# A minibinder on the β-strands of a pyridoxamine 5'-phosphate oxidase domain protein

A phenylalanine offers its ring from a β-strand of the target, a pyridoxamine 5'-phosphate oxidase N-terminal domain-containing protein from Bacillales. Valines, a leucine and a proline extend this nonpolar surface, and a 91-residue minibinder lays its third helix across it. All structures and binding effects described here are computed, and none is measured.

Target sequence: MTDKQALEKKIIAVLEDNPYCSFGTVEGNQPKVRYMALFHDGLQLHLATSRKTHKVEELQSNPHVFLLAGYDGKWGREVLSIEGTAAVTSDDSLREKVWSKELKRWFSGPDDPDYVILDITPQRIELTSPDMDVQVWER

Starting binder sequence: SSRSRDERILRILREAYRALRAVQREEDDDDFGFDFDFKGLSVEEIAQKLFVEFEVAAKVLSSAGIKDSASALAYVFRRNRDEVFDILASQ

A model of the two together, with the target as the first chain:
């Protein structure tokens, strides 16, 4: 197992332990930050949202995103800082995979035409350990 | 005292909040990621929420190539965080 593959396993374990993230987008050259449920398949990340939001409109022309998972303002846990790009998708299998009953507040079901997935490809991930050591993963 | 310490920290955090909102447009339908009602939160929890928002905002601007705004936010973040940590460390 390469050093990169070992780091990927550590990152995946941290993702499994942190079901939420702070999610950053750029909308009209302004930063927007939201707290969102975070899903993953290996290092590929998925967020549920509505196609009607401004973030979906803006991601078509500015796909850069940043995610922070594990940070709670104090050290003592591993933190992921994730730079990446997002594509908006209506893929049936991704929508079914991410779907949960909590989403019924906003959507009629996994087939709701407004329900979309942000399919996020990481470009660079920093894993910060509790002792402040930083390991860098790059695509 | 603990109350006096908290009042000093809250003043710093209020200034940081104003600086953060100065670079963000008003939301029309998607709401802020940050709740400006601090009811029931400790000063540490309020600081955590603000510093996370600063970090994510500066980083996404930087990755999008908007360097002047990213640098301005990073500067405000570091200054306010360091001042808050100095007050906490003085206990």
């Amino acid at each position: 197992m390469t050093d990169k593959q070992a780091l990927e396993k550590k990152i995946i374990a941290v993702l499994e332990d942190n079901p939420y993230c702070s999610f950053g987008t750029v909308e009209g050259n302004q930063p927007k930050v939201r707290y969102m449920a975070l899903f993953h398949d290996g290092l590929q990340l998925h967020l549920a949202t509505s196609r009607k939001t401004h973030k979906v409109e803006e991601l078509q022309s500015n796909p850069h995103v940043f995610l922070l998972a594990g940070y709670d303002g104090k050290w003592g846990r591993e933190v992921l800082s994730i730079e990446g790009t997002a594509a908006v998708t209506s893929d049936d299998s991704l929508r079914e995979k991410v779907w949960s009953k909590e989403l019924k507040r906003w959507f009629s079901g996994p087939d709701d035409p407004d329900y979309v997935i942000l399919d996020i490809t990481p470009q660079r991930i920093e894993l910060t350990s509790p002792d402040m050591d930083v390991q860098v993963w790059e695509r | 005292s603990s109350r006096s310490r908290d009042e000093r920290i809250l003043r710093i955090l209020r200034e940081a909040y104003r600086a953060l909102r100065a670079v963000q447009r008003e939301e029309d339908d998607d709401d802020f990621g940050f709740d400006f009602d601090f009811k029931g939160l400790s000063v540490e929890e309020i600081a955590q929420k603000l510093f996370v928002e600063f970090e994510v905002a500066a980083k996404v601007l930087s990755s999008a190539g908007i360097k002047d705004s990213a640098s301005a936010l990073a500067y405000v973040f570091r200054r306010n965080r360091d001042e808050v940590f100095d007050i906490l460390a003085s206990q």

Initially, binder V56, K59 and V60 meet that phenylalanine, target F66, while binder Q24, A57 and L61 gather around target P31. Each round mutates the best design so far and is compared with it.

## Helix 3 and the loop after helix 1

Round 1 introduces Q48A and S63L in helix 3, and predicted binding is improved. Binder S63 makes a backbone hydrogen bond with target H64, whereas leucine lies against target H64, F66 and E83, plausibly covering more of the nonpolar surface. Alanine at 48 keeps the contact with target G73 and adds Y71. Neither mutation is tested alone, and both are carried forward.

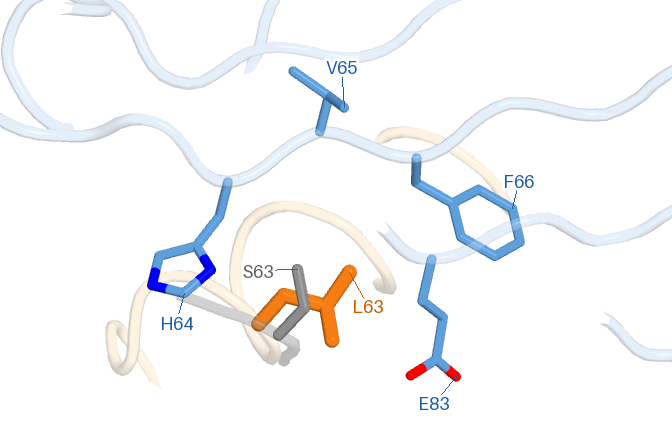
S63L beside target H64, V65, F66 and E83, with the old side chain gray, the new one orange and target residues blue. In every panel, a dashed line is a polar contact in that particular model; only those that persist from model to model count as bonds in the text.

Round 2 combines E53I and V56F, and the variant is expected to be a much weaker binder. Both original helix 3 residues touch target V33, and V56 also reaches target F66 and L68. The variant has no reliable placement and is dropped. A phenyl ring may be too large for the space that valine fills.

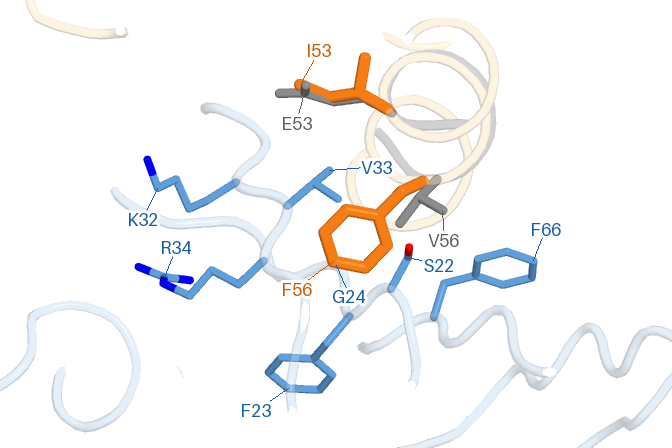
V56F and E53I, laid onto the earlier pose, near target S22, G24, V33 and F66.

With D28A and F34M in round 3, predicted binding is essentially unchanged. Binder loop residue D28 only grazes target K32 and R34, and alanine makes no lasting contact. In helix 2, methionine trades the phenylalanine's contact with target Y20 for one with Y35, perhaps an even exchange. Neither mutation is kept.

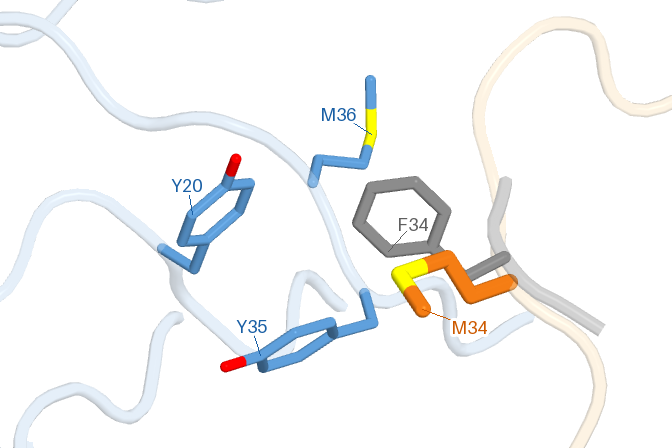
F34M near target Y20, Y35 and M36.

Round 4 makes R25T, V56E and L61H, and scores far below the best design so far. Binder loop residue R25 rests on target E27 and H54 and has a backbone hydrogen bond with Q30. The other mutations put polar groups on nonpolar target surface, including V33 and P31. The variant, which finds no dependable pose, is discarded; burying a carboxylate at 56 is a likely contributor.

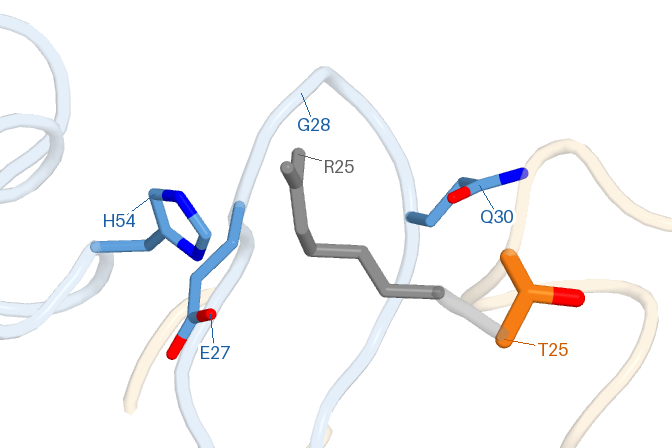
R25T, laid onto the earlier pose, near target E27, G28, Q30 and H54.

In round 5, A48R and E55D in helix 3 sharply reduce predicted binding. Arginine keeps target Y71 but exchanges G73 for W75, which binder E44 now also hydrogen-bonds. Aspartate loses the glutamate's faint contact with target L68. These modest rearrangements do not explain so large a loss, and the pair is rejected.

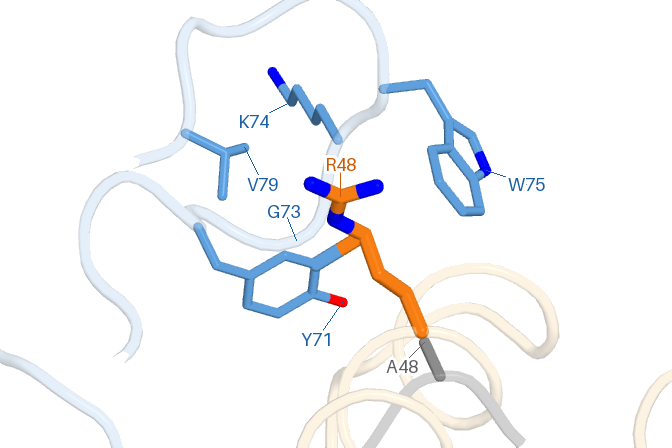
A48R beside target Y71, G73, K74 and W75.

## The binder's loops and the end of helix 3

Round 6 brings D30Y, D31N, L61E and L63F, and predicted binding is greatly reduced. In the binder's loop, D30 touches target T53 and forms a salt bridge with target K55, while D31 brushes W106. The mutations remove both charges, put an acid where leucine covers target P31, and enlarge the side chain beside target F66. No credible pose emerges to separate these effects, and none is retained.

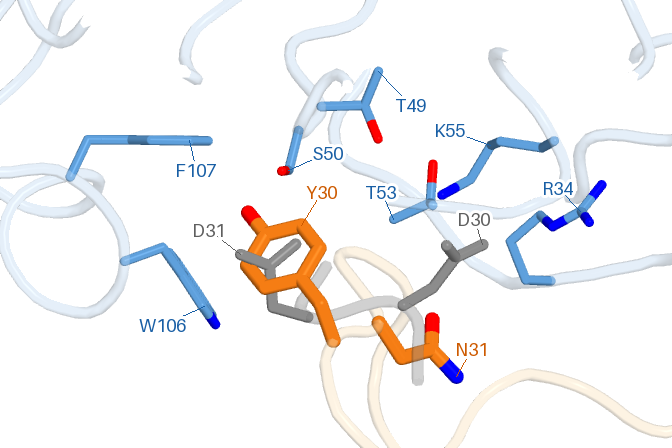
D30Y and D31N near target R34, T53, K55 and W106.

The round 7 variant, A64Q with I66T, is expected to bind much more weakly. Binder A64 ends helix 3 against target V26, and binder I66 follows in a loop against target N29. Glutamine may crowd the first site, and threonine offers less nonpolar surface at the second. The complex cannot be modelled with confidence, and the pair is dropped.

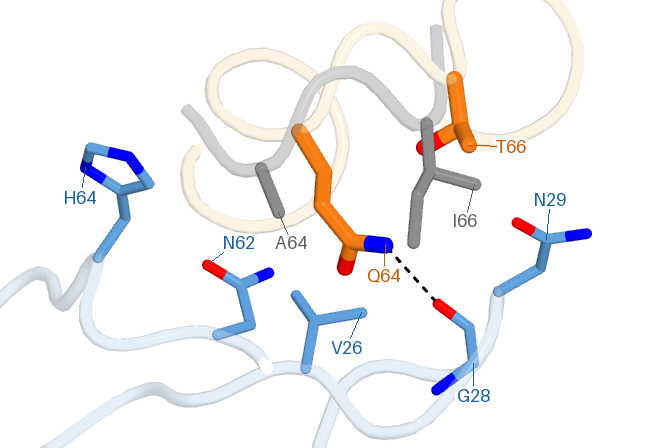
A64Q and I66T near target V26, N29, N62 and H64.

Round 8 pairs F32G with K59Y and scores far below the best design so far. Binder loop residue F32 nestles among target A48, T49, W106 and F107. Binder K59 lays its aliphatic chain on target F66 and pairs its charge with target E83. Losing the ring, the charge or both could explain why the variant has no settled pose. It is set aside.

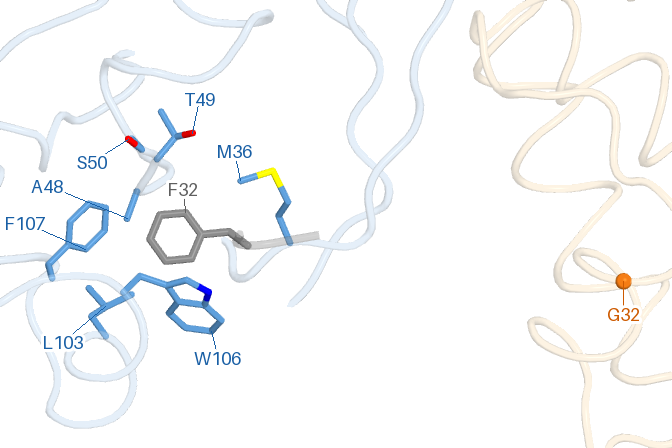
F32G, laid onto the earlier pose, near target A48, T49, W106 and F107.

Round 9 tries F34I and L63Q, leaving predicted binding about the same. Isoleucine keeps target Y20 and adds Y35, with a hydrogen bond between the backbones. Glutamine preserves the leucine's contacts with target H64, F66 and E83 and hydrogen-bonds to the V65 backbone. Binder position 63 therefore seems able to hold a polar tip, but neither mutation is adopted.

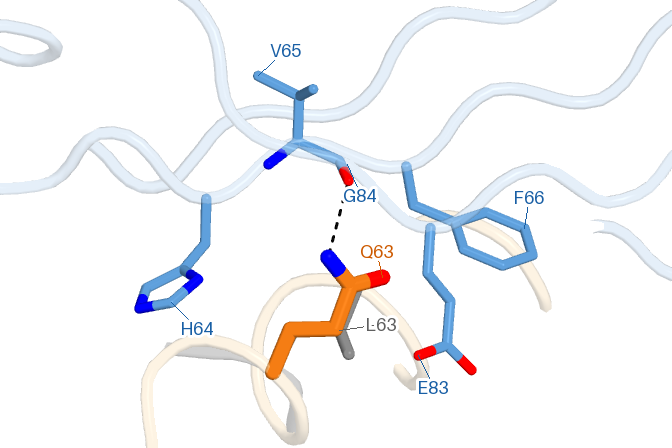
L63Q beside target H64, V65, F66 and E83.

## The surface from target P31 to Y71

In round 10, E53A and V56A give what is expected to be a far weaker binder. Both mutations shorten helix 3 side chains that cover target V33, probably leaving a gap that extends toward target F66 and L68. No trustworthy pose is found, and both original residues stay.

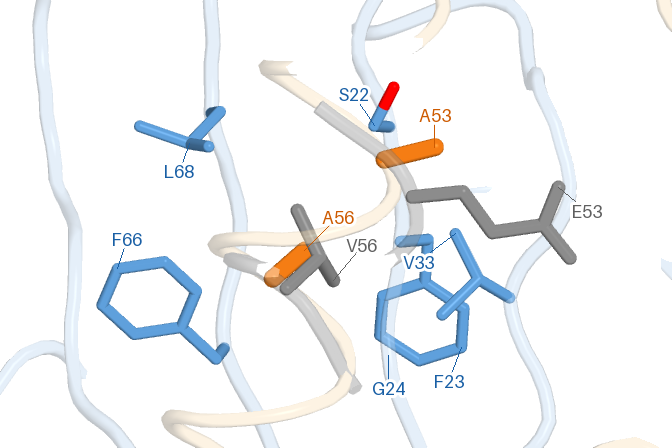
V56A and E53A near target V33, F66 and L68.

Round 11 tests A48V and K59L, and predicted binding falls steeply. Valine adds a branch where alanine sits close to target Y71 and G73. Leucine could still cover target F66 but cannot form the salt bridge with E83. With the placement uncertain, either may be responsible, and both are rejected.

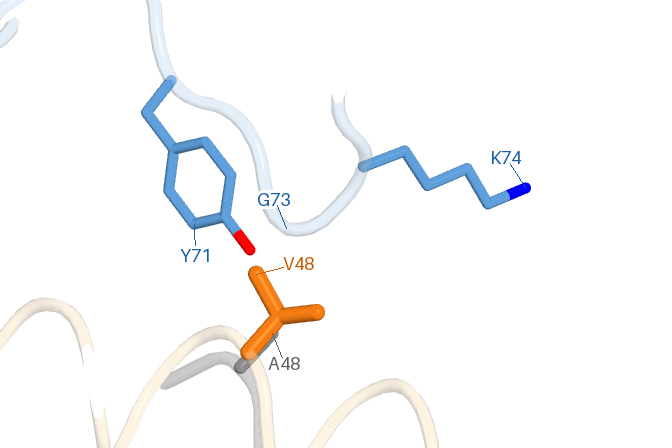
A48V, laid onto the earlier pose, near target Y71, G73 and K74.

Round 12 combines V23A, R25G, V52A and A64S, and the variant is expected to be a stronger binder. Binder residue 23 in helix 1 now only skims target P31, and glycine at 25 gives up target E27, H54 and the hydrogen bond with Q30. Alanine at 52 still meets target Y71, while serine at 64 keeps target V26 and adds a hydrogen bond to N62.

The pose shifts: binder Q24 gains a backbone hydrogen bond with target K32, while binder D30 and F32 lose target T53 and W106, respectively. Smaller side chains may let the binder settle differently, although no single mutation can be credited. All four are carried forward.

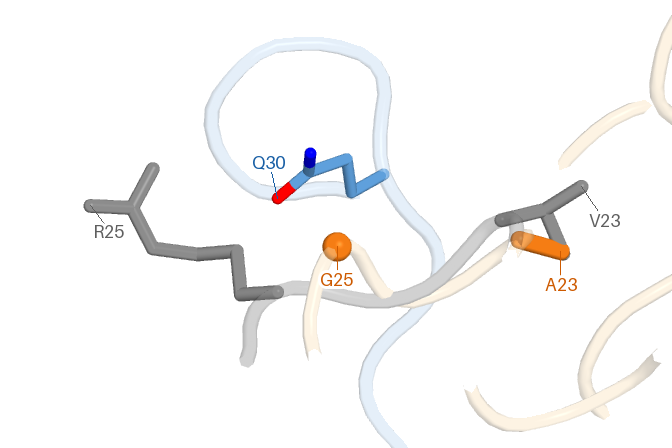
R25G and V23A near target Q30, with the old binder laid onto the new pose.

## The end of helix 1 and the face of helix 3

With Q24A and E55Y, round 13 scores far below the best design so far. Binder Q24 lies on target P31 and has the backbone hydrogen bond with K32, whereas alanine scarcely reaches K32. Tyrosine at 55 covers target F66 and L68, which glutamate only grazes. However, the pose moves and brings binder R21 near the like charge of target R34. The lost glutamine contacts are a plausible cause, and the variant is dropped.

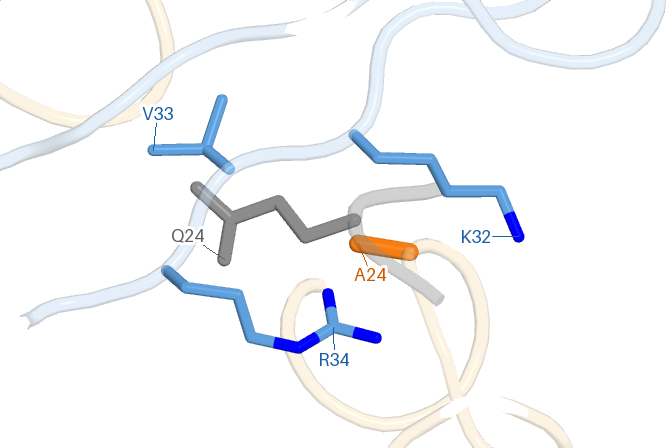
Q24A near target K32, V33 and R34, with the old binder laid onto the new pose.

Round 14 introduces Q24R, F51L, E55R and F85Y, and predicted binding is much reduced. Arginine at 24 holds no lasting target contact, and binder position 85 in helix 4 has none before or after. In a shifted pose, leucine at 51 meets target Y71 and arginine at 55 meets Y71 and W75, while binder A48 loses Y71 and G73. The new contacts apparently do not compensate, and nothing is kept.

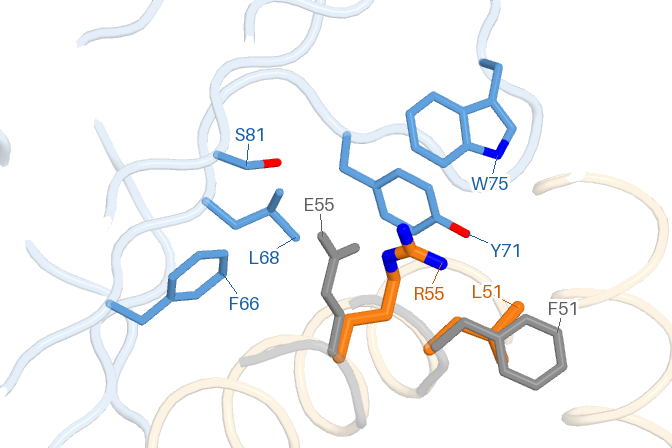
E55R and F51L near target F66, L68, Y71 and W75.

Round 15 makes E55Y, I66L and N80A, and scores above the best design so far. Tyrosine again covers target F66 and L68, a nonpolar pair that should suit a ring better than a carboxylate. Binder K59 forms its salt bridge with target E83, leucine at 66 keeps target N29, and binder position 80 in helix 4 stays out of steady contact. All three mutations are carried forward. The contrast with round 13 points to Q24A as the liability there, though the accompanying mutations differ.

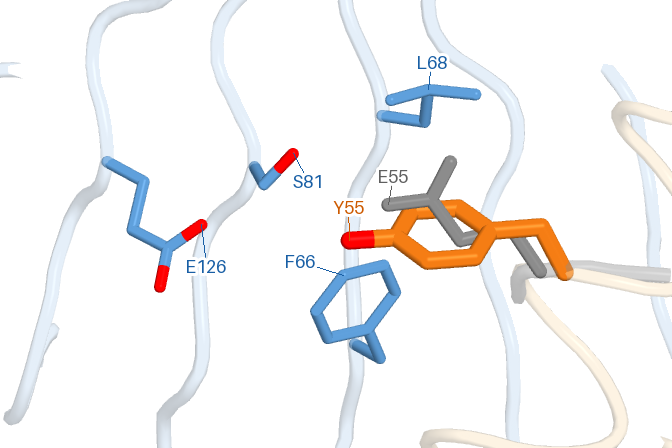
E55Y beside target F66, L68, S81 and E126.

For E26R, L61F, L63K and L66T in round 16, predicted binding is severely reduced. Arginine reverses the charge of binder loop residue E26, which forms a salt bridge with target K32. The other mutations replace leucines lying on target P31, F66 and N29 with bulkier, charged and more polar residues, respectively. The variant lacks a convincing pose, so the cause is unresolved, and it is discarded.

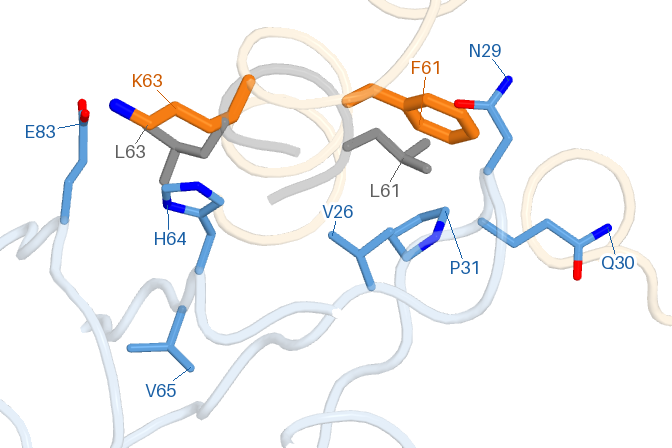
L61F and L63K near target P31, H64, V65 and E83.

Round 17 combines A48F, Y55M, V56I and L61Y in helix 3, yielding what is expected to be a much weaker binder. Phenylalanine spreads over target Y71, G73, K74 and W75, and tyrosine at 61 adds target Q30 and a hydrogen bond to the N29 backbone. Isoleucine keeps the valine's partners, but methionine loses target F66. Binder E53 and S64 also lose target V33 and V26, respectively, suggesting that extra bulk disturbs the seating of the helix. The variant is rejected.

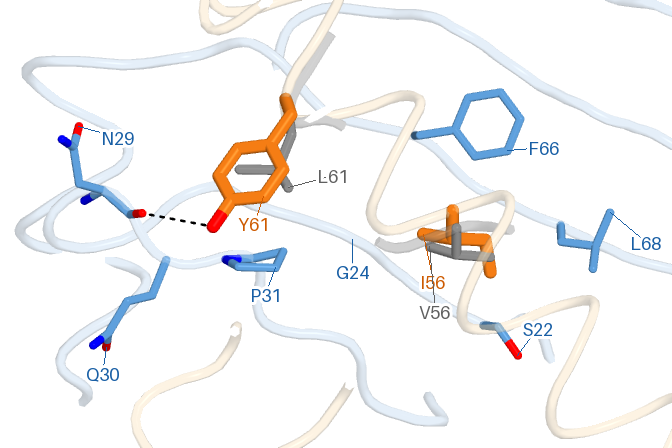
V56I and L61Y near target N29, P31, F66 and L68.

## The whole interface

The best design overall comes from round 15 and carries V23A, R25G, Q48A, V52A, E55Y, S63L, A64S, I66L and N80A. It scores far above the starting design, and its interface is predicted with confidence.

Final binder sequence: SSRSRDERILRILREAYRALRAAQGEEDDDDFGFDFDFKGLSVEEIAAKLFAEFYVAAKVLSLSGLKDSASALAYVFRRARDEVFDILASQ

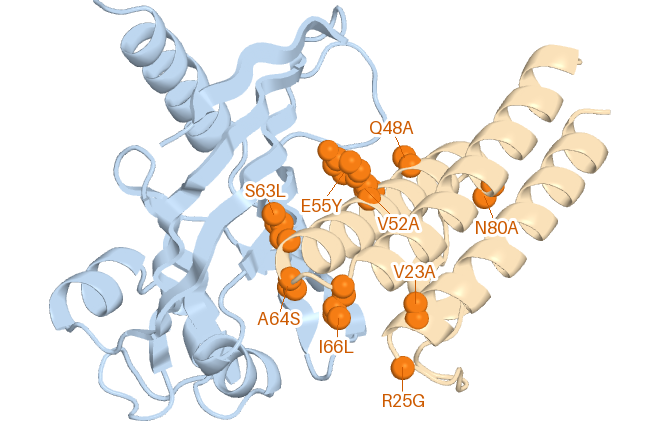
The final complex, with the target pale blue, the binder pale orange and side chains that differ from the start as orange spheres.

The predictions favor a close-fitting helix over target V26, P31, V33, F66 and L68, although every round combines mutations, so preferences at single positions are inferred. The center calls for compact nonpolar residues: binder V56, V60, A57 and L61, of which V60 and A57 are never varied. Beside them, binder Y55 supplies a ring against target F66 and L68, and position 63 takes leucine or apparently glutamine. Small residues suit the ends, with alanines at 48 and 52 against target Y71 and serine at 64 hydrogen-bonding to target N62.

Around the rim, the predictions favor binder Q24 on target P31 and K32, binder E53 on target V33, and leucine or isoleucine at 66 on target N29. They also favor complementary charges, with binder E26 opposite target K32 and binder K59 opposite target E83. They disfavor variants that replace Q24, V56 or L61, remove those charges, or enlarge A48 or position 64 beyond a small side chain, even when the replacement adds contacts of its own.